# Fitting a minibinder to the helices and loops of an Rrf2 regulator

How does a small helical protein grip a surface that is rich in positive charge and offers few large greasy side chains? That was the problem posed by this site on a bacterial Rrf2 family transcriptional regulator, where polar helices meet a strand and a glycine-rich loop. All structures and binding effects described here were computed, and none was measured.

Target sequence: MLTKTTETGIAALIYLALQKNPAPVSPRRIAVTLEVSPTYLAKISHMLVKAGILRSHRGALGGVSLGRAPEEITLLEIVAACQGQVLGSYCRDLEVLEGVCAFHRAMKEIHDSTVKILSRWSLAALIARPGPLSPEAEKTCKMRVVSRKLIIEAATPGSAK

Starting binder, a 63-residue minibinder: QSLEELEREERAVLARVQARPRYQALSPRLKKLLDDEFAKPFFLIKDGEKTEEDVISDIEELA

Predicted complex (target, then binder):
Amino acid sequence: MLTKTTETGIAALIYLALQKNPAPVSPRRIAVTLEVSPTYLAKISHMLVKAGILRSHRGALGGVSLGRAPEEITLLEIVAACQGQVLGSYCRDLEVLEGVCAFHRAMKEIHDSTVKILSRWSLAALIARPGPLSPEAEKTCKMRVVSRKLIIEAATPGSAK
Amino acid sequence: QSLEELEREERAVLARVQARPRYQALSPRLKKLLDDEFAKPFFLIKDGEKTEEDVISDIEELA
Repeated sequence: MLTKTTETGIAALIYLALQKNPAPVSPRRIAVTLEVSPTYLAKISHMLVKAGILRSHRGALGGVSLGRAPEEITLLEIVAACQGQVLGSYCRDLEVLEGVCAFHRAMKEIHDSTVKILSRWSLAALIARPGPLSPEAEKTCKMRVVSRKLIIEAATPGSAK
Repeated sequence: QSLEELEREERAVLARVQARPRYQALSPRLKKLLDDEFAKPFFLIKDGEKTEEDVISDIEELA
């Protein structure tokens, strides 16, 4: 469903949204925190800037910041910016409904439901509870390592707990 | 395009920037800053939004 690129993009956006200082942050600094390649993070940042989700600041050595308030940034647009498609292309055109087979209609329903759900979830909703609340929940959360890193960085200046 | 190919391209573009006389005239501090933060400038150059000279000009303004 979600690609690695999209997951990394979400983590980068959570990082920026949790920063108390709204000053721009370099893609390299985000990459170090997320433990990913600076070049990979710069590629993701570039895609998010093109989508208006991030804003690139003046100069090649300026950083990035959120281009809109967290409540205005949906999961749907993050997915679209990072991977293009919400679901893989199982049928050539999911908008064609006249005379199509039952499998096509089923895939259309899944697609529409997924779009609806992704449109309801905002970056603001993600950062309201950015990580698990207990060690038990931490074992379950697929993004637990990334979420833990981001929460620790936001809670303590300059070091991880 | 693989991450390894992107990183190879990035190093090649950085080398071209480093060979320019205006880069060589930068202070050690500014050279280090540009080298360490080159990933964003690389994509600006790759996407045609800035030239190599534009990137050097941006770093010079921090002096």

Each variant was built on the best design so far, the current lead, and compared with it. Mutations always refer to the binder.

## The helical face and the glycine-rich loop

The first variant was L3R/E49F. Binder L3, in helix 1, rested against target S37 and Y40, while E49, in a loop, only grazed target H46. The pair was predicted to be strongly deleterious, and no reliable complex emerged. Arginine may have been unwelcome on this basic surface, but the two mutations could not be told apart.

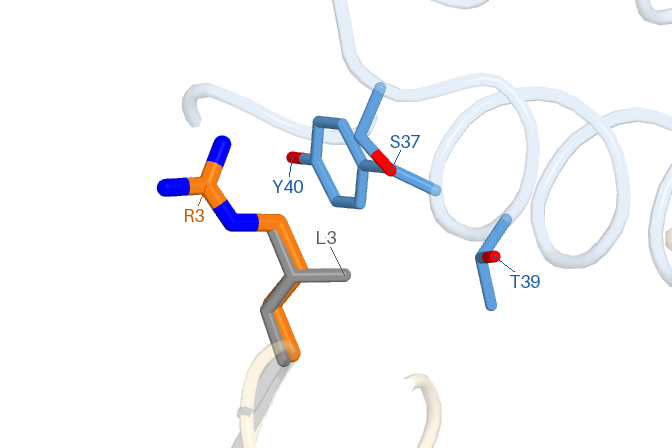
L3R overlaid on the earlier pose near target S37, T39 and Y40, with the old side chain gray, the new one orange and target residues blue. The close-ups each come from a single predicted structure, whose polar contacts are dashed; the discussion ignores those that don't recur across predictions.

L34V shortened a helix 3 leucine that leaned on target L61. The predicted benefit was large, and this became the current lead. Valine hardly reached L61, and binder A39 and F42 lost their contacts with target P38 and T39, so the contacts did not explain the gain.

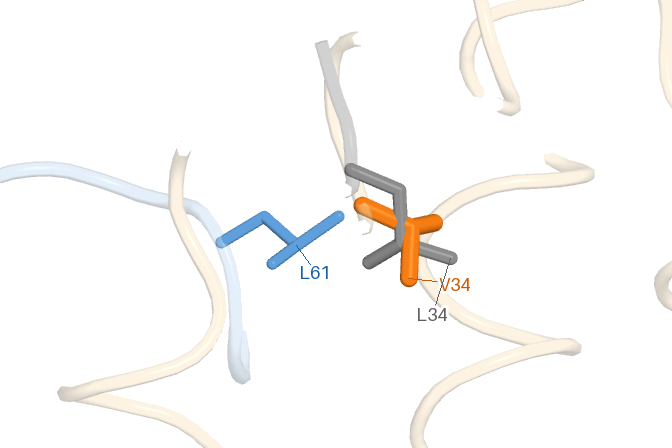
L34V beside target L61.

K50M/I59W changed a loop lysine lying against target A60 and a helix 4 isoleucine touching target L61. Together they were predicted to be beneficial, and both were carried forward. M50 met target R58, and W59 covered target A60. Binder D54 also reached R58, and binder D58 formed a salt bridge with it. Removing a positive charge may have made it easier for that arginine to settle among the binder's acids, though neither mutation was tested alone.

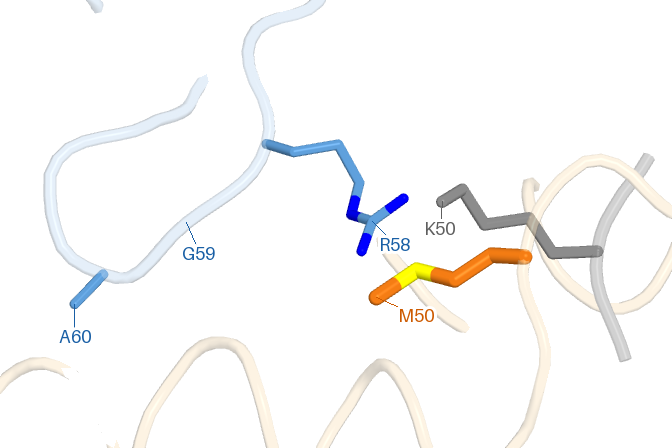
K50M with target R58, G59 and A60.

In L6D/L44K, the original helix 1 leucine lay against target K43, and the helix 3 leucine brushed target H46 and S56. The variant was predicted to be deleterious. D6 made a salt bridge to K43 and K44 hydrogen-bonded to S56, but binder M50 and D54 lost their close fit against target R58. The new polar bonds apparently did not repay what was given up.

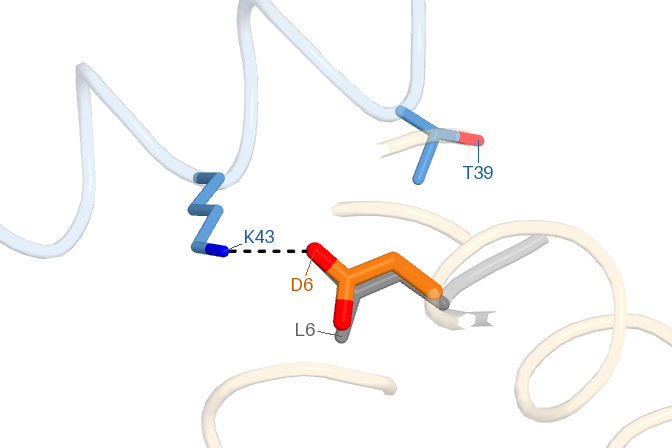
L6D, from the double mutant, near target T39 and K43.

L6D was then tried alone, again replacing the leucine against target K43. The prediction was strongly deleterious, with no dependable binding pose. Leucine probably suited the hydrocarbon stem of that lysine, and aspartate is also a poorer helix former. By comparison, L44K seemed to have softened the damage.

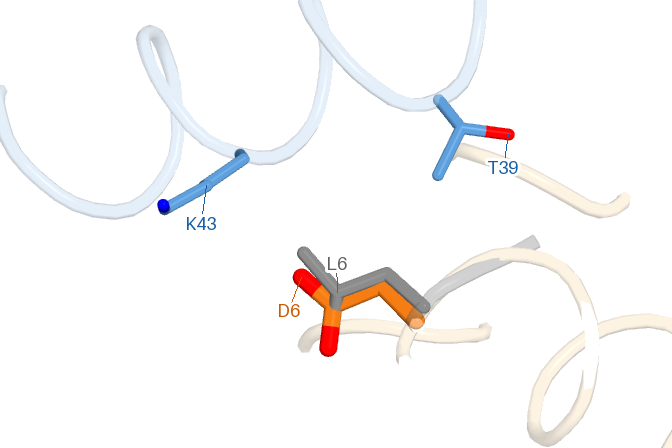
L6D alone, overlaid on the earlier pose near target T39 and K43.

## The center of the site and its rims

D36E/K40W altered two helix 3 residues. D36 skimmed target R28, while K40 touched target P27 and G63 and hydrogen-bonded to target S56 and the H57 backbone. This combination was predicted to be beneficial and became the current lead.

E36 remained marginal, but W40 nestled among target P27, A42, S45, H46, V49, S56, G63 and V64, with a hydrogen bond to the G63 backbone. Tryptophan offers a broad nonpolar face and a hydrogen-bond donor, which suits such a mixed pocket. It was the likelier source of the gain, although it was not isolated.

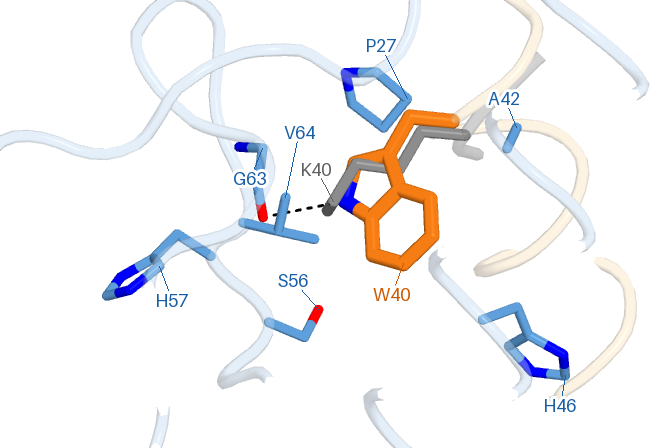
K40W among target P27, A42, H46, S56, H57, G63 and V64.

E37A/D47S replaced two helix 3 acids. E37 had a hydrogen bond to target S26 and a salt bridge to target R28, and D47 had the same arrangement with target H46 and K50. The change was predicted to be highly deleterious. A37 and S47 kept only faint contact with R28 and H46, suggesting that stripping both sets of polar bonds was too costly.

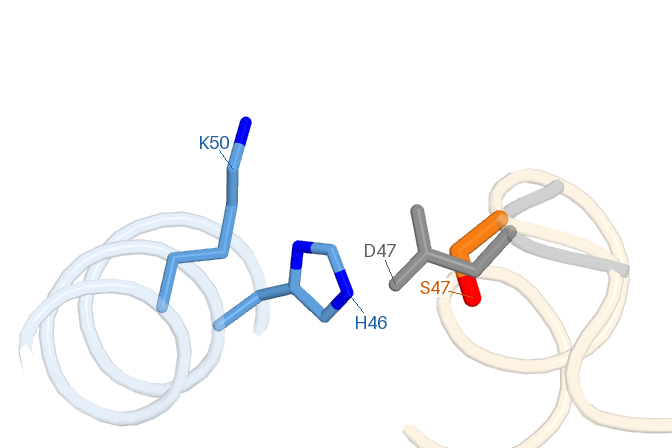
D47S beside target H46 and K50.

E53D/W59I involved helix 4, where E53 had no persistent partner and W59 covered target G59 and A60. The predicted effect was neutral, so the current lead was kept. D53 stayed clear of the target, and I59 returned to target L61, which binder E37 and P41 now touched too. The loop seemed to accept more than one hydrophobic arrangement.

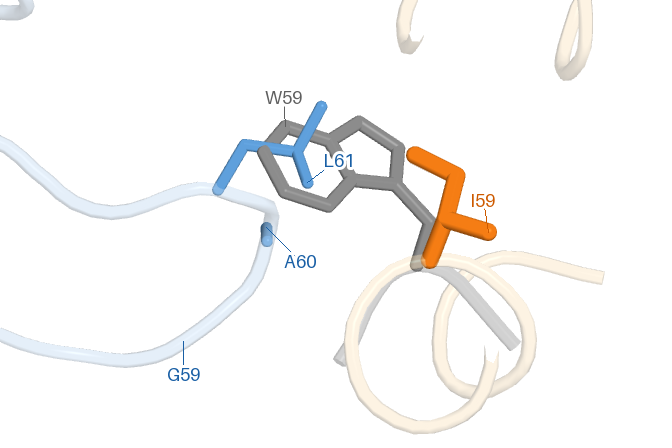
W59I near target G59, A60 and L61.

E7M swapped out a helix 1 glutamate that hydrogen-bonded to target S37 and touched target T39. It was predicted to be neutral. Methionine kept the T39 contact without the hydrogen bond, which was perhaps worth little because water competes for such bonds.

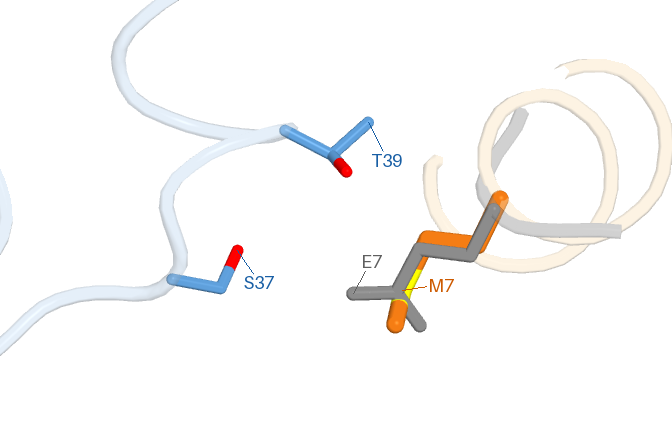
E7M beside target S37 and T39.

## Around the target's arginines

E36S trimmed a glutamate that made only glancing contact with target R28. Predicted binding was essentially unchanged. Serine was just as peripheral, suggesting that this position did not need a charge.

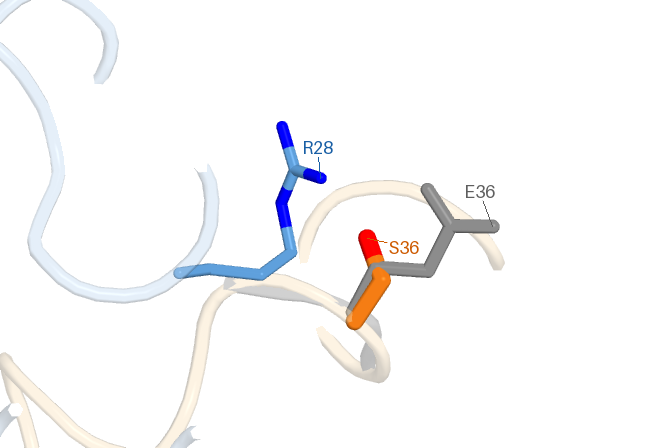
E36S near target R28.

E36L/D54N changed the same peripheral glutamate along with a helix 4 aspartate that was salt-bridged to target R58. This was predicted to be severely deleterious, and no trustworthy pose was found. Asparagine resembles aspartate in shape but lacks its charge, so losing the bridge was a plausible cause.

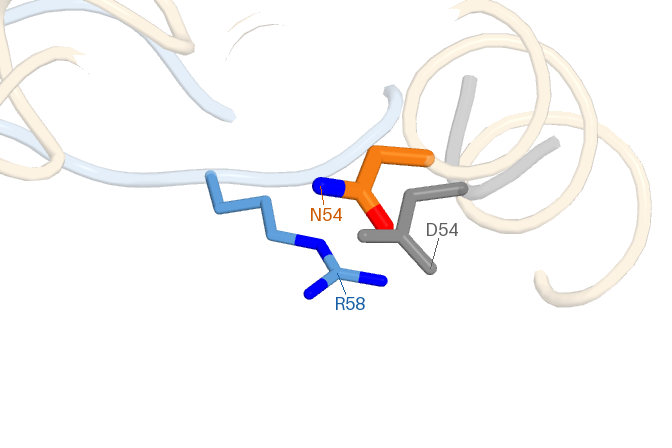
D54N overlaid on the earlier pose beside target R58.

L3M/D47E made conservative swaps at the leucine now against target T39 and Y40 and the aspartate bonded to target H46 and K50. The prediction was neutral. M3 kept both neighbors, and E47 kept the salt bridge and H46 contact, though its hydrogen bond went, as did that between binder E7 and target S37. Preserving each side chain's character was apparently enough.

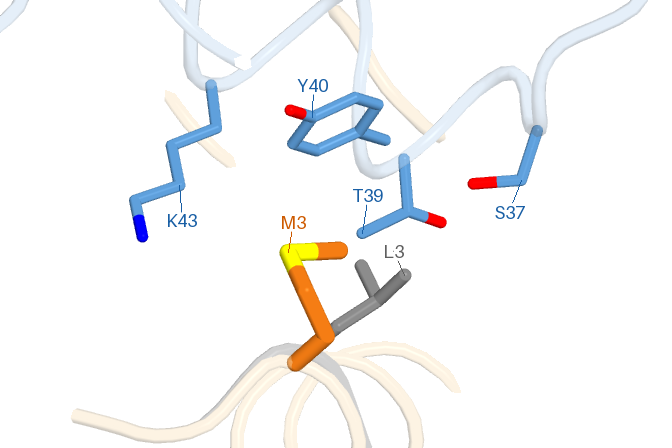
L3M with target S37, T39, Y40 and K43.

In E36L/E37D, the first glutamate sat at the fringe of target R28, while the second bonded to both R28 and target S26. This pair was also predicted to be neutral. L36 lay against R28, and D37 kept the S26 hydrogen bond and R28 contact without the salt bridge. That bridge therefore looked dispensable, and the tolerance of L36 pointed to D54N as the earlier liability.

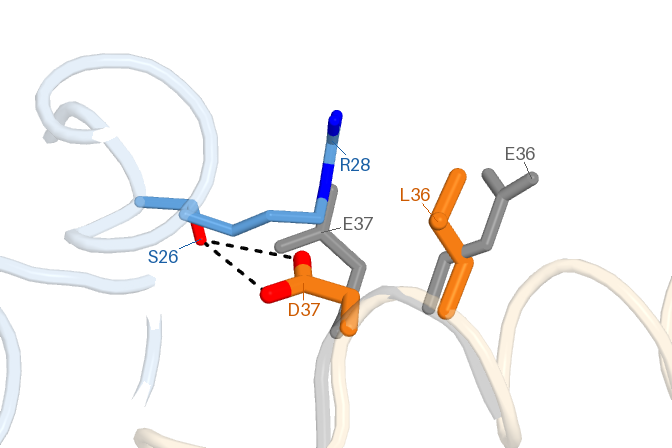
E37D and E36L with target S26 and R28.

E10R/D58F replaced a helix 1 glutamate hydrogen-bonded to target T39 and a helix 4 aspartate that bonded to target R58 and the G59 backbone. A strongly deleterious effect was predicted. R10 still bonded to T39, and F58 touched R58 and made a backbone hydrogen bond to G59. However, the salt bridge vanished and binder D54 lost its snug contact with R58. That loss or the binder's more positive charge could have been responsible.

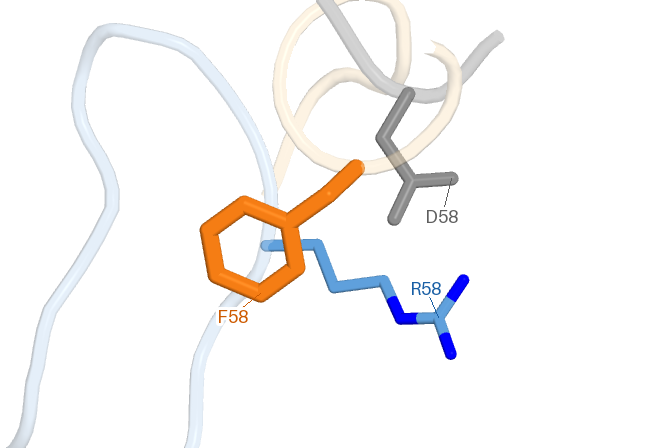
D58F beside target R58, with the old binder overlaid on the new pose.

## The binder's loop, helix 3 and amino terminus

E49D shortened a loop acid that had no lasting contact with the target. It came out neutral in the prediction. Aspartate likewise found no partner and preserved the charge, so little had changed.

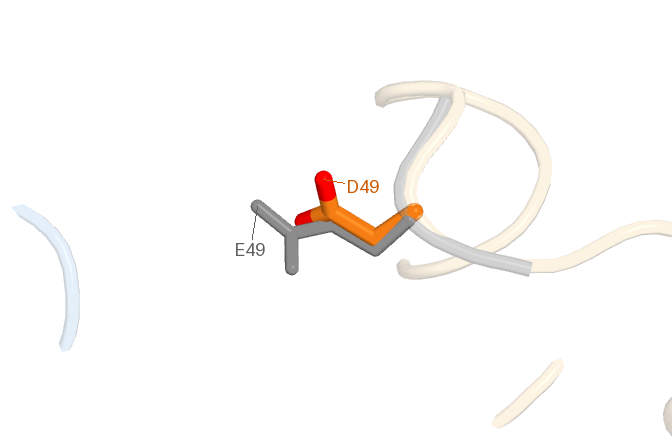
E49D, with no target residue close enough to be drawn.

E36A/W40S reduced both the glutamate at the edge of target R28 and the tryptophan in the pocket between target P27, H46 and V64. It was predicted to be strongly deleterious. A36 stayed peripheral, S40 only grazed target P27 and A42, and binder D54 lost its salt bridge to target R58. Since position 36 had tolerated other substitutions, the emptied pocket was the probable cause.

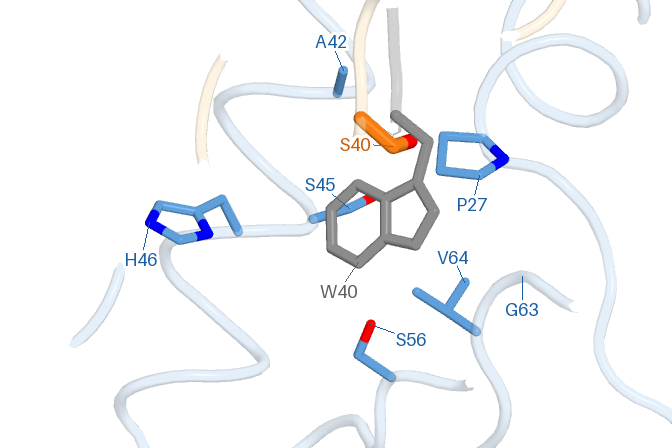
W40S among target P27, A42, S45, H46, S56, G63 and V64.

L3Q/E37W altered the leucine against target T39 and Y40 and the glutamate bonded to target S26 and R28. The predicted outcome was deleterious by a wide margin. Q3 retained only Y40, while W37 lay against S26 and R28 without either polar bond. Losing nonpolar contact at position 3, losing the acid at 37, or both could have explained it.

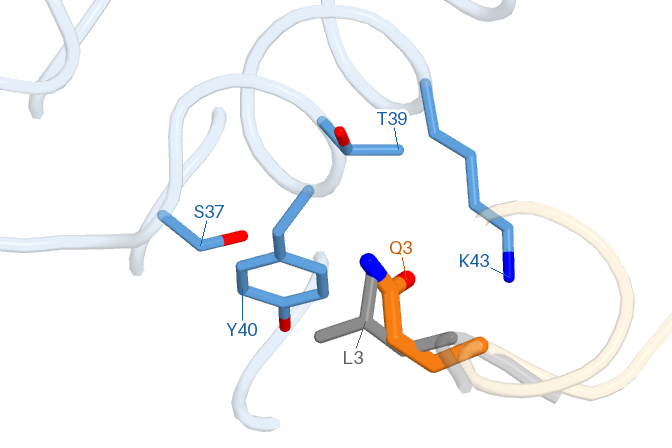
L3Q near target S37, T39, Y40 and K43.

Q1E/D47N changed the terminal glutamine, in slight contact with target K43, and the aspartate paired with target H46 and K50. The two were predicted to be neutral. E1 remained marginal, and N47 kept the H46 hydrogen bond while giving up the K50 salt bridge. Contact with H46 may have mattered more than charge here, although E1 did preserve the binder's net charge.

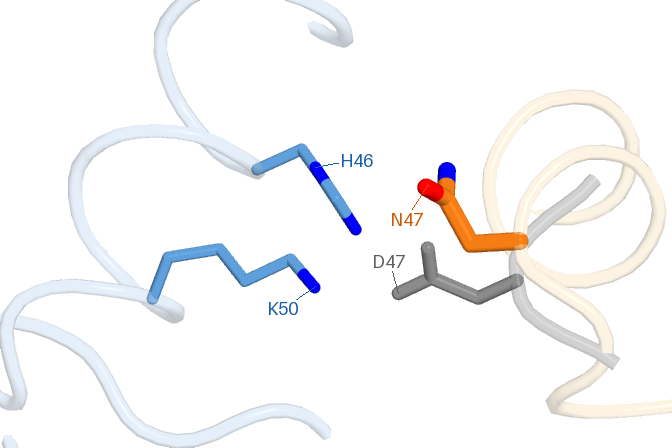
D47N beside target H46 and K50.

E36W/E37A replaced the glutamate skimming target R28 and its neighbor, which bonded to target S26 and R28. The result was predicted to be deleterious. W36 lay across target R28 and R29, with a backbone hydrogen bond to R28, but A37 scarcely reached the target. The added surface apparently could not make up for the missing acid.

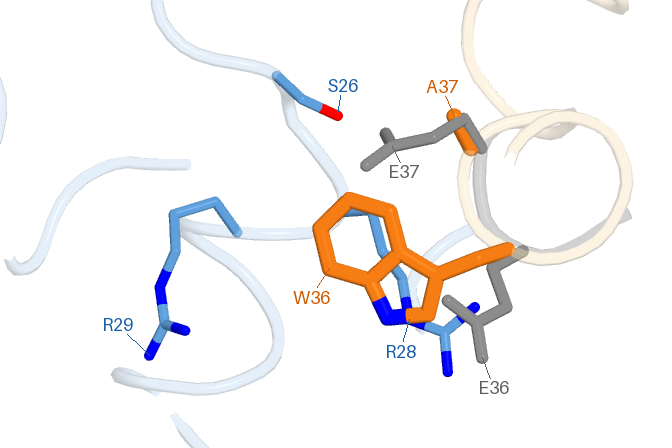
E36W and E37A with target S26, R28 and R29.

## What this target wants

The best design carried L34V, D36E, K40W, K50M and I59W. It had a confidently modelled interface and was predicted to bind far better than the starting binder.

Final sequence: QSLEELEREERAVLARVQARPRYQALSPRLKKLVDEEFAWPFFLIKDGEMTEEDVISDWEELA

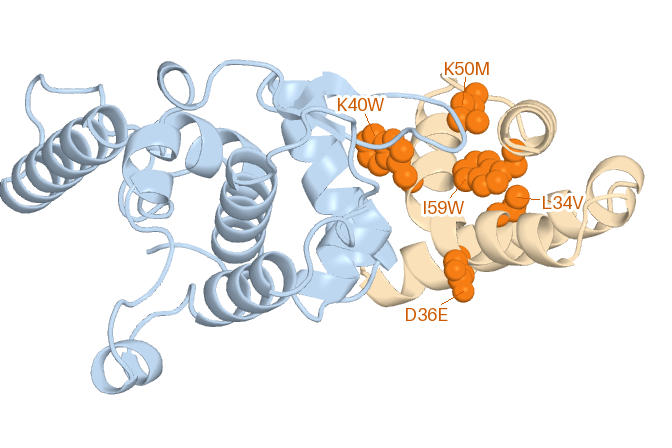
The final complex, with the target pale blue, the binder pale orange and side chains that differ from the start as orange spheres.

The predictions favored a filled central pocket flanked by acids. Tryptophan at binder position 40 supplied the bulk, between target P27, H46 and V64. Aspartates at 54 and 58, alongside M50, held target R58. Position 37 did best with an acid that could hydrogen-bond to target S26, while 47 accepted aspartate, glutamate or asparagine against target H46. Much of this evidence came from paired mutations, so individual contributions remain inferred.

Nonpolar side chains were favored at the edges: leucine or methionine at binder position 3, leucine at 6, and tryptophan or isoleucine at 59. Valine was strongly preferred to leucine at 34, for reasons the contacts left unclear. Position 36 was permissive, and 7 accepted methionine.

The predictions argued against shrinking binder W40, removing the acids at 37, 54 or 58, and placing aspartate at 6, even with a target lysine in reach. Adding positive charge to the binder also warrants caution, since every variant that introduced arginine or lysine was predicted to be deleterious, though each carried another mutation.